# Designing a minibinder against Kluyveromyces KLLA0F16731p

Target, KLLA0F16731p: MTTSTADKMLKTLFVSLLDKNDRPLLVHAMDTESSQLEIKYNVLSNLALDYFGETTKGNMDAPPFYLFEMHEIVVYGEYLGQKGLKIVIGFNMREDDAIVPFFQKVKLYYLKSVINPFNDDWINQIRHKLDTLQLD

Starting minibinder: SEEELERLEREEKLLQKALKRVDRMLKYVDENPDEFSPEEARLYRSFLNEVKPTLKEELREIRREIRRVRRRQ

Structure prediction before any mutation:
């Protein structure tokens, strides 16, 4: 089987957080083309809810879980802790191992933001950290 | 095998659920015009209508594979 000669680099396209009641807390597009991309990522984050339930039934694989690919966007998901929060991250390609560090960073941003008892705007704090991650 | 068929049938159900969700999102956009600018509504409809045939084709492929597995039994 011959693979393409084009070099592709793994790129994070969006990060979404959904609460235990499946309400979106954050849908953050990593690129600058905001309104059209944000709408696409909102749709994909919503679709991910169905895939979470079926993917985790009897699945022995370690998270984060591959959920689906749609229009060249590869979507993975992971449950965060015992609070039922769902992390959904979209990438430009399928890389089951290489995507793990991005999930770890998002989990870390969440943990740092929610344990601060004086922070009543923790979603925006996570959004800001994601923006600065792109600059690094 | 029975494991292969069971997996395929789960995937069929998933794709059916995903198609229903796309239809619910389209209906929501149509029924809530005050929540969306005209441009936002257009973009939601455009993308959902791109997603829907992709899901339908995947469902057709899964159903074909289910038929192939059942014939081998």
């Amino acid at each position: 089987m011959t693979t393409s000669t084009a070099d592709k680099m793994l790129k994070t396209l969006f990060v979404s957080l959904l609460d235990k009641n499946d309400r979106p807390l954050l849908v953050h597009a990593m690129d600058t083309e905001s309104s059209q991309l944000e709408i696409k990522y909102n749709v994909l984050s919503n679709l991910a809810l169905d895939y979470f339930g079926e993917t985790t039934k009897g699945n022995m694989d370690a998270p984060p879980f591959y959920l689906f690919e749609m229009h060249e966007i590869v979507v993975y998901g992971e449950y965060l802790g015992q609070k039922g929060l769902k992390i959904v991250i979209g990438f430009n390609m399928r890389e089951d191992d290489a995507i793990v560090p991005f999930f770890q960073k998002v989990k870390l941003y969440y943990l740092k933001s929610v344990i601060n008892p004086f922070n009543d705007d923790w979603i925006n704090q996570i959004r800001h950290k994601l923006d600065t991650l792109q600059l690094d | 095998s029975e494991e292969e068929l069971e997996r395929l049938e789960r995937e069929e159900k998933l794709l059916q659920k995903a198609l229903k969700r796309v239809d619910r999102m389209l209906k929501y956009v149509d029924e809530n015009p005050d929540e969306f600018s005209p441009e936002e509504a257009r973009l939601y409809r455009s993308f959902l209508n791109e997603v829907k045939p992709t899901l339908k084709e995947e469902l057709r492929e899964i159903r074909r594979e289910i038929r192939r597995v059942r014939r081998r039994q």

All structures and effects on binding below were predicted by a model, so they are presumably reasonable guesses rather than measurements.

## 1. Leu43His/Phe47Met

Relative to the starting design, the initial reference, Leu43His/Phe47Met made a far poorer predicted binder. On the binder's second helix, Leu43 had rested against target Gln36 and Ile39, and Phe47 against target Lys40, Val43, Leu44 and His71. The mutant could not be placed reliably, perhaps because a polar histidine and a flexible methionine covered this partly hydrophobic surface poorly. Neither change was kept.

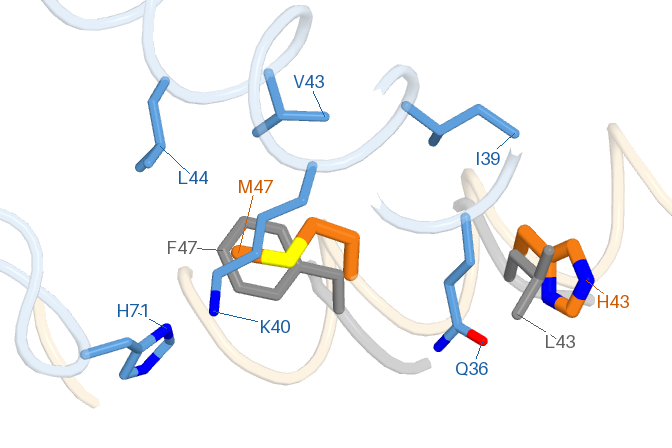
Leu43His/Phe47Met, with old side chains in gray, new ones in orange, and target residues including Ile39, Val43 and Leu44 in blue. Throughout, dashed lines are the polar contacts of just the one model drawn; a bond that most other predictions lack is treated as absent in the text.

## 2. Arg10Gly/Tyr44Lys/Phe47Leu

The prediction placed Arg10Gly/Tyr44Lys/Phe47Leu far below the reference. Binder Arg10, on the first helix, had only grazed target Glu54, whereas Tyr44 had covered target Ile39 and Val43. No dependable binding position emerged. Removing the aromatic rings at both 44 and 47 was a plausible cause, though glycine can also weaken a helix.

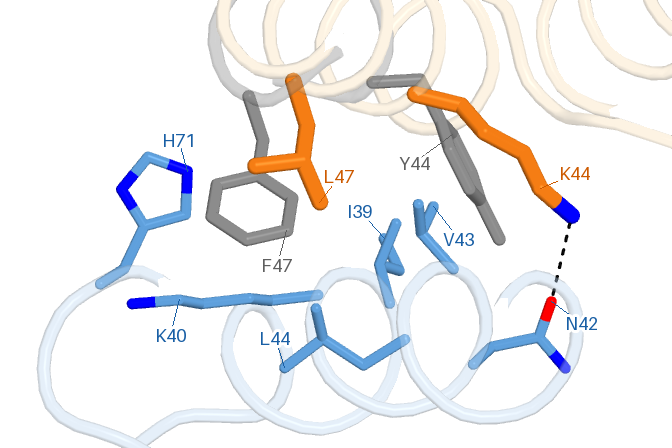
Tyr44Lys/Phe47Leu beside target Ile39, Val43, Leu44 and His71.

## 3. Arg10Tyr/Val51Arg

Judged against the reference, Arg10Tyr/Val51Arg greatly diminished predicted binding. Binder Arg10 was peripheral, but Val51, on the second helix, had lain against target Met70. A long, charged arginine probably suited that hydrophobic contact badly, although the modelled complex was too uncertain to show it.

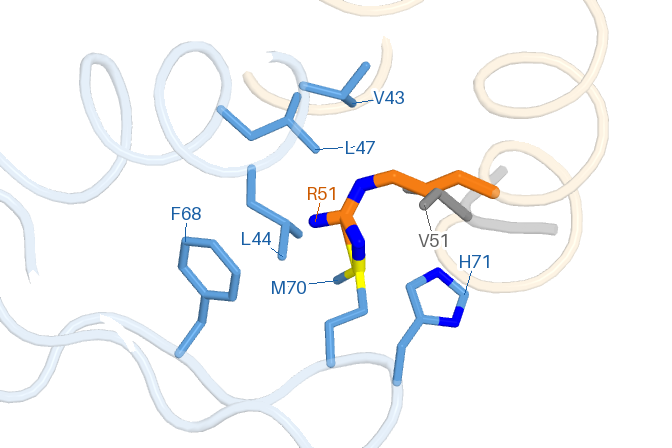
Val51Arg with target Leu47, Phe68, Met70 and His71.

## 4. Leu43Tyr/Leu55Phe

Leu43Tyr/Leu55Phe made a poorer predicted binder than the reference. Binder Tyr43 still met target Gln36 and Ile39, while Phe55, further along the second helix, kept target Met70 and added Leu47. Target Asp50 exchanged its contact with binder Leu14 for one with Lys17. The larger rings may have shifted the fit: reaching more of a surface need not mean matching it better.

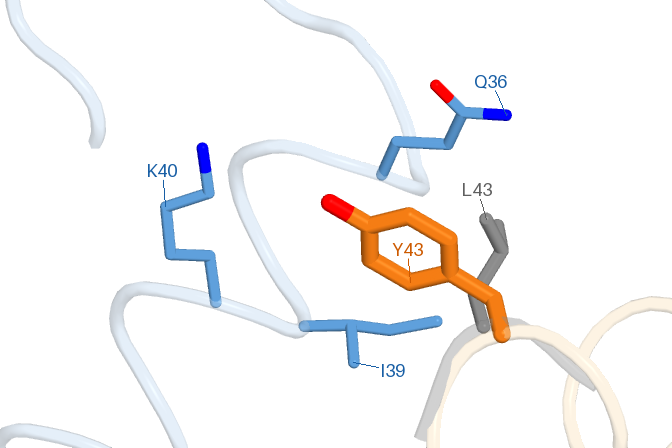
Leu43Tyr beside target Gln36, Ile39 and Lys40.

## 5. Leu14Phe/Leu55Phe

Modelling put Leu14Phe/Leu55Phe far below the reference. Binder Leu14, on the first helix, had fitted against target Asp50, Tyr51 and Glu54; phenylalanine met target Phe68 instead. Phe55 again reached target Leu47 and Met70. Binder Arg24 gained a salt bridge to target Asp50, but Arg21 lost a hydrogen bond to target Asn46, suggesting that the added bulk disturbed the first helix's seating.

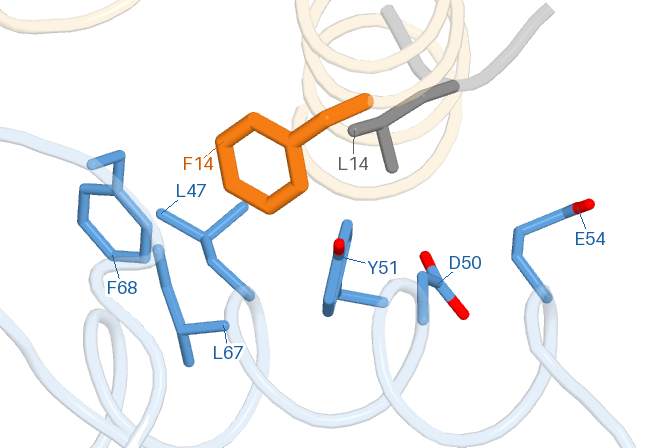
Leu14Phe among target Asp50, Tyr51, Glu54 and Phe68.

## 6. Arg10Lys/Leu15Tyr

Compared with the reference, Arg10Lys/Leu15Tyr diminished predicted binding. Both positions lay at the interface's edge: binder residue 10 brushed target Thr55 instead of Glu54, and residue 15 still only skimmed target Tyr51. Binder Glu40 lost touch with target Ile39, but these small differences did not clearly explain the result.

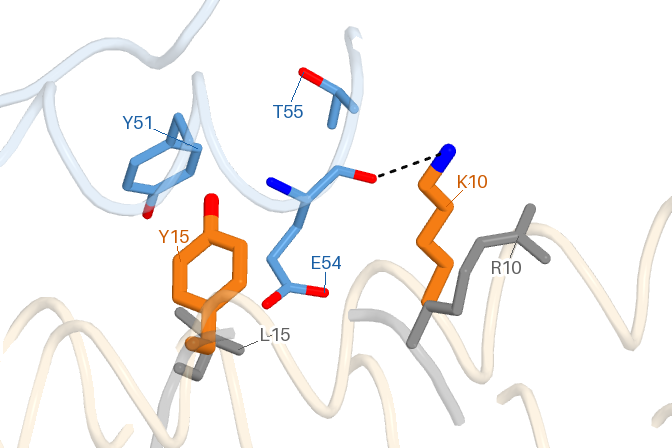
Arg10Lys/Leu15Tyr near target Tyr51, Glu54 and Thr55.

## 7. Tyr44Trp/Glu50Lys

Relative to the reference, Tyr44Trp/Glu50Lys made a much poorer predicted binder. Binder Tyr44 had covered target Ile39 and Val43, and the backbone of Glu50 had hydrogen-bonded to target His71. The mutant had no trustworthy placement. Either tryptophan's bulk or the charge reversal could have been responsible.

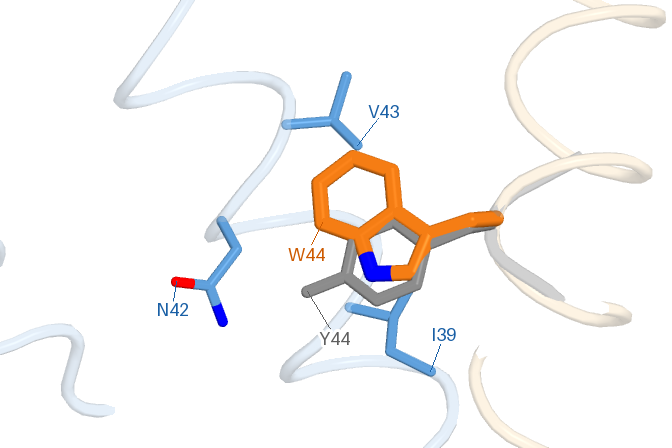
Tyr44Trp, laid onto the reference pose, with target Ile39, Asn42 and Val43.

## 8. Glu40Asp/Leu48Tyr/Glu50Lys

The computation ranked Glu40Asp/Leu48Tyr/Glu50Lys far below the reference. On the binder's second helix, Glu40 had touched target Ile39, and Leu48 target Val43. The new arrangement was uncertain. Tyrosine may have crowded the target's Val43, but Glu50Lys, shared with mutant 7, was also suspect.

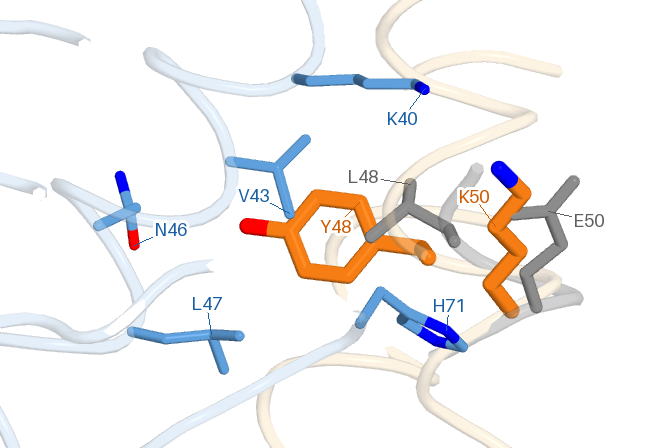
Leu48Tyr/Glu50Lys, laid onto the reference pose, with target Lys40, Val43, Leu47 and His71.

## 9. Leu43Glu/Tyr44Lys

Judged against the reference, Leu43Glu/Tyr44Lys weakened predicted binding. Binder Glu43 retained target Gln36 and Ile39, while Lys44 retained target Ile39 and Val43 and added a hydrogen bond to Asn42. That bond presumably could not repay the cost of putting charges against hydrophobic side chains. Because Lys44 allowed a defined complex here, it probably had not undone mutant 2 alone.

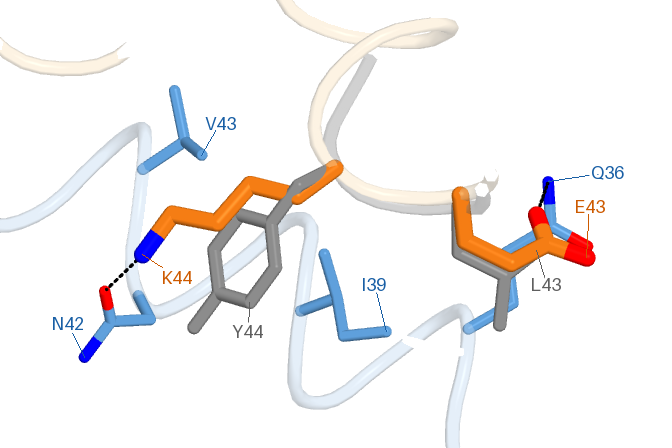
Leu43Glu/Tyr44Lys facing target Gln36, Ile39, Asn42 and Val43.

## 10. Phe47Ile/Val51Glu

Phe47Ile/Val51Glu made a far poorer predicted binder than the reference. It removed the ring lying across target Val43 and Leu44 and put a charge where valine had met target Met70, leaving no reliable complex. Both charges had now fared badly at binder position 51, hinting at a need for nonpolar contact, though neither was tested alone.

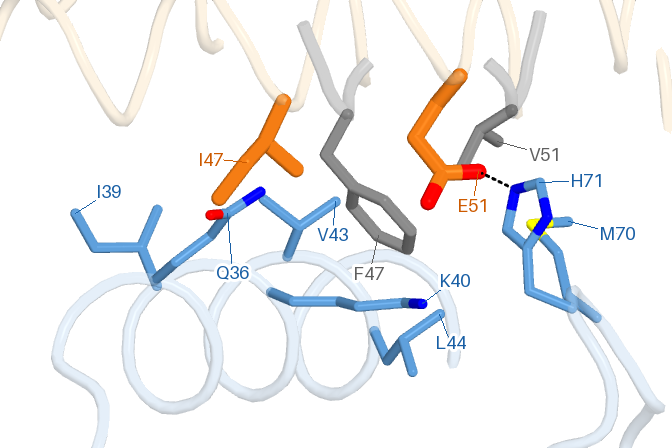
Phe47Ile/Val51Glu with target Val43, Leu44, Met70 and His71.

## 11. Glu2Trp/Glu61Gln

The prediction placed Glu2Trp/Glu61Gln above the reference, and this mutant became the new reference. Binder positions 2 and 61, on the first and second helices, made no consistent target contact before or after. The changes removed negative charge, but the interface offered no explanation for the gain.

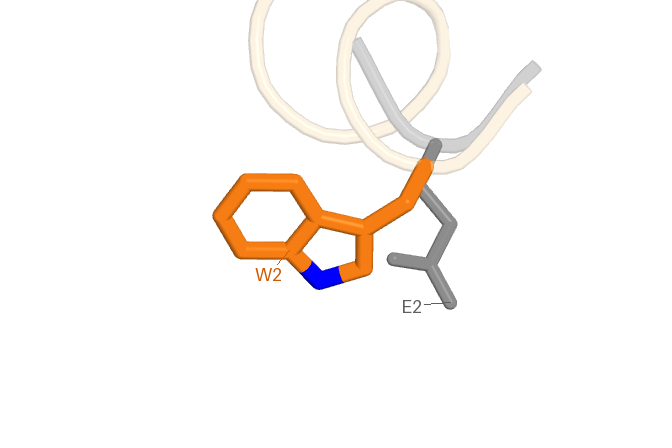
Glu2Trp, with no target residue close enough to be drawn.

## 12. Leu43Arg/Leu48Lys/Glu58Asp

Against the new reference, Leu43Arg/Leu48Lys/Glu58Asp sharply diminished predicted binding. The binder's two leucines had covered target Gln36, Ile39 and Val43, whereas Glu58 had scarcely reached target Tyr51. The mutant could not be positioned with confidence, most likely because charged groups replaced hydrophobic packing.

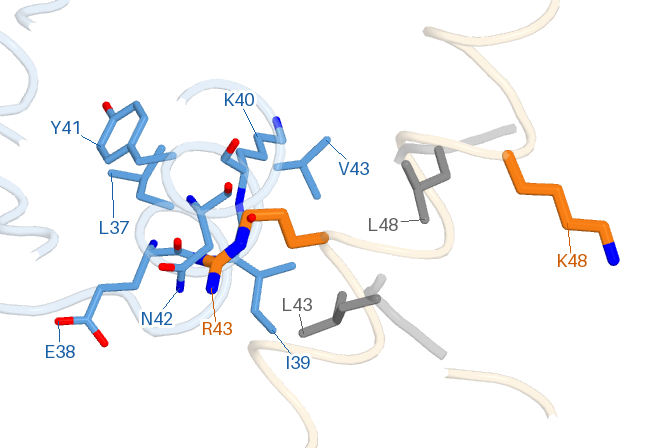
Leu43Arg/Leu48Lys, laid onto the reference pose, near target Ile39, Lys40 and Val43.

## 13. Met25Gln/Leu48Phe

Relative to the reference, Met25Gln/Leu48Phe made a much poorer predicted binder. Binder Gln25, on the first helix, still touched target Asn46, and Phe48 still touched target Val43. However, binder Phe47 traded target Leu44 for Gln36 and Ile39, and Arg21 lost a hydrogen bond to target Asn46. Bulk at 48 or polarity at 25 may therefore have acted by displacing neighbours.

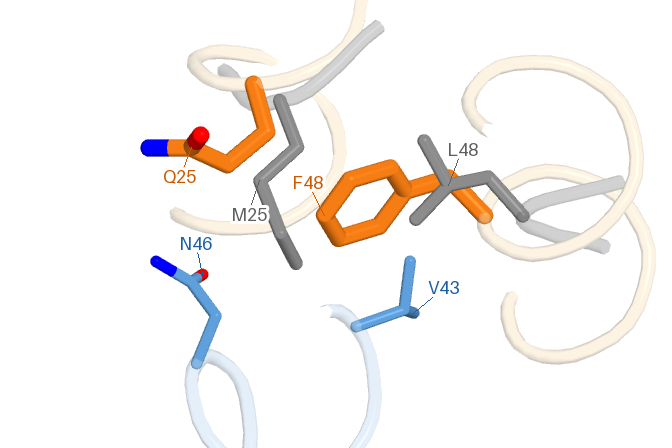
Met25Gln/Leu48Phe beside target Val43 and Asn46.

## 14. Leu14Phe/Ala18Gly/Tyr44Phe

Modelling put Leu14Phe/Ala18Gly/Tyr44Phe far below the reference. Binder Phe14 kept target Tyr51 but lost Asp50 and Glu54. On the same helix, Ala18 had grazed target Leu47, Asp50 and Tyr51, and glycine no longer reached that tyrosine. Binder Phe44, lacking the hydroxyl, lost target Asn42. Any of these could have mattered, though Leu14Phe had also accompanied a large drop in mutant 5.

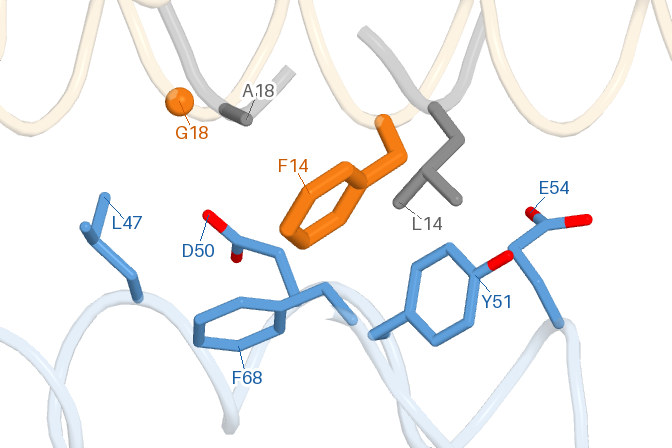
Leu14Phe/Ala18Gly with target Leu47, Asp50, Tyr51 and Glu54.

## 15. Ala41Val/Phe47Tyr

Judged against the reference, Ala41Val/Phe47Tyr improved predicted binding, and both changes were carried forward. Binder position 41, on the second helix, had no lasting target contact in either form. Tyr47 kept target Lys40, Val43 and Leu44 but left His71, which gained a hydrogen bond with binder Thr54. Unlike methionine, leucine and isoleucine, tyrosine preserved the aromatic ring, which may explain why it was tolerated. The gain could not be assigned to either change alone.

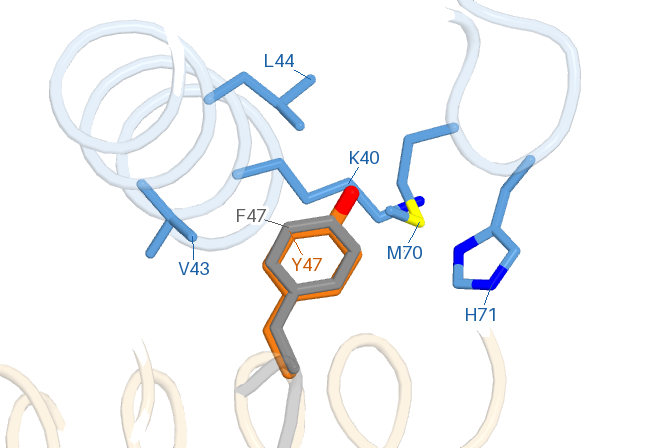
Phe47Tyr among target Lys40, Val43, Leu44, Met70 and His71.

## 16. Ala18Gln/Lys20Ala/Glu35Lys

Relative to the updated reference, Ala18Gln/Lys20Ala/Glu35Lys made a better predicted binder and was kept. Where alanine had hardly touched, binder Gln18 hydrogen-bonded to the backbone of target Leu47 and to Tyr51, against which it also packed. Binder Arg21 and Met25 gained contact with target Leu47, while Leu14 lost target Glu54 and Arg21 lost target Leu49. Binder positions 20, on the first helix, and 35, in the loop, had no steady target partners, making Gln18 the likeliest contributor, though it was not tested alone.

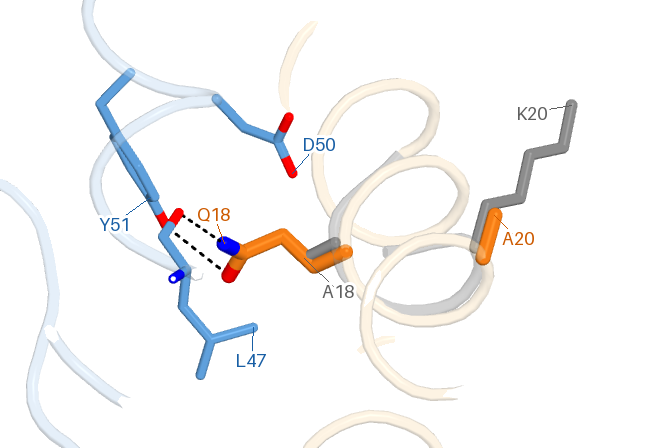
Ala18Gln/Lys20Ala with target Leu47, Asp50 and Tyr51.

## The final design and what the target wants

Mutant 16 was the best overall, predicted to bind far better than the start through a confidently modelled interface. It carried Glu2Trp/Ala18Gln/Lys20Ala/Glu35Lys/Ala41Val/Phe47Tyr/Glu61Gln.

Final sequence: SWEELERLEREEKLLQKQLARVDRMLKYVDENPDKFSPEEVRLYRSYLNEVKPTLKEELRQIRREIRRVRRRQ

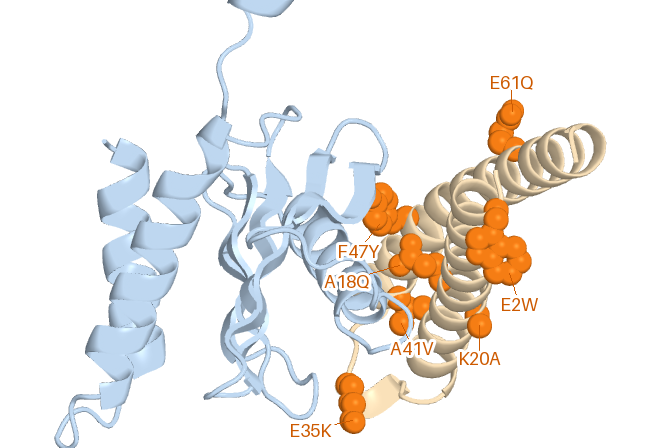
The whole final complex, with the target pale blue, the binder pale orange, and side chains that differ from the start as orange spheres.

On the binder's second helix, the predictions favored a largely hydrophobic face. Leu43, Tyr44, an aromatic ring at 47 and Leu48 covered the target helix around Ile39, Val43 and Leu44, with Tyr44 also hydrogen-bonding to target Asn42. Binder Val51, Thr54 and Leu55 gathered around target Met70, and Thr54 bonded to target His71.

On the first helix, they favored mixed chemistry: Leu14 and Met25 for packing, Gln18 for hydrogen bonds to target Leu47 and Tyr51, and Arg21 for a hydrogen bond to target Asn46 and a salt bridge with Asp50.

Because changes always came in groups, rules for single positions remained inferences. Within that limit, the predictions favored avoiding charges at binder positions 43, 44, 48 and 51, large rings in place of the leucines at 14, 43, 48 and 55, lysine at 50, and loss of the aromatic ring at 47.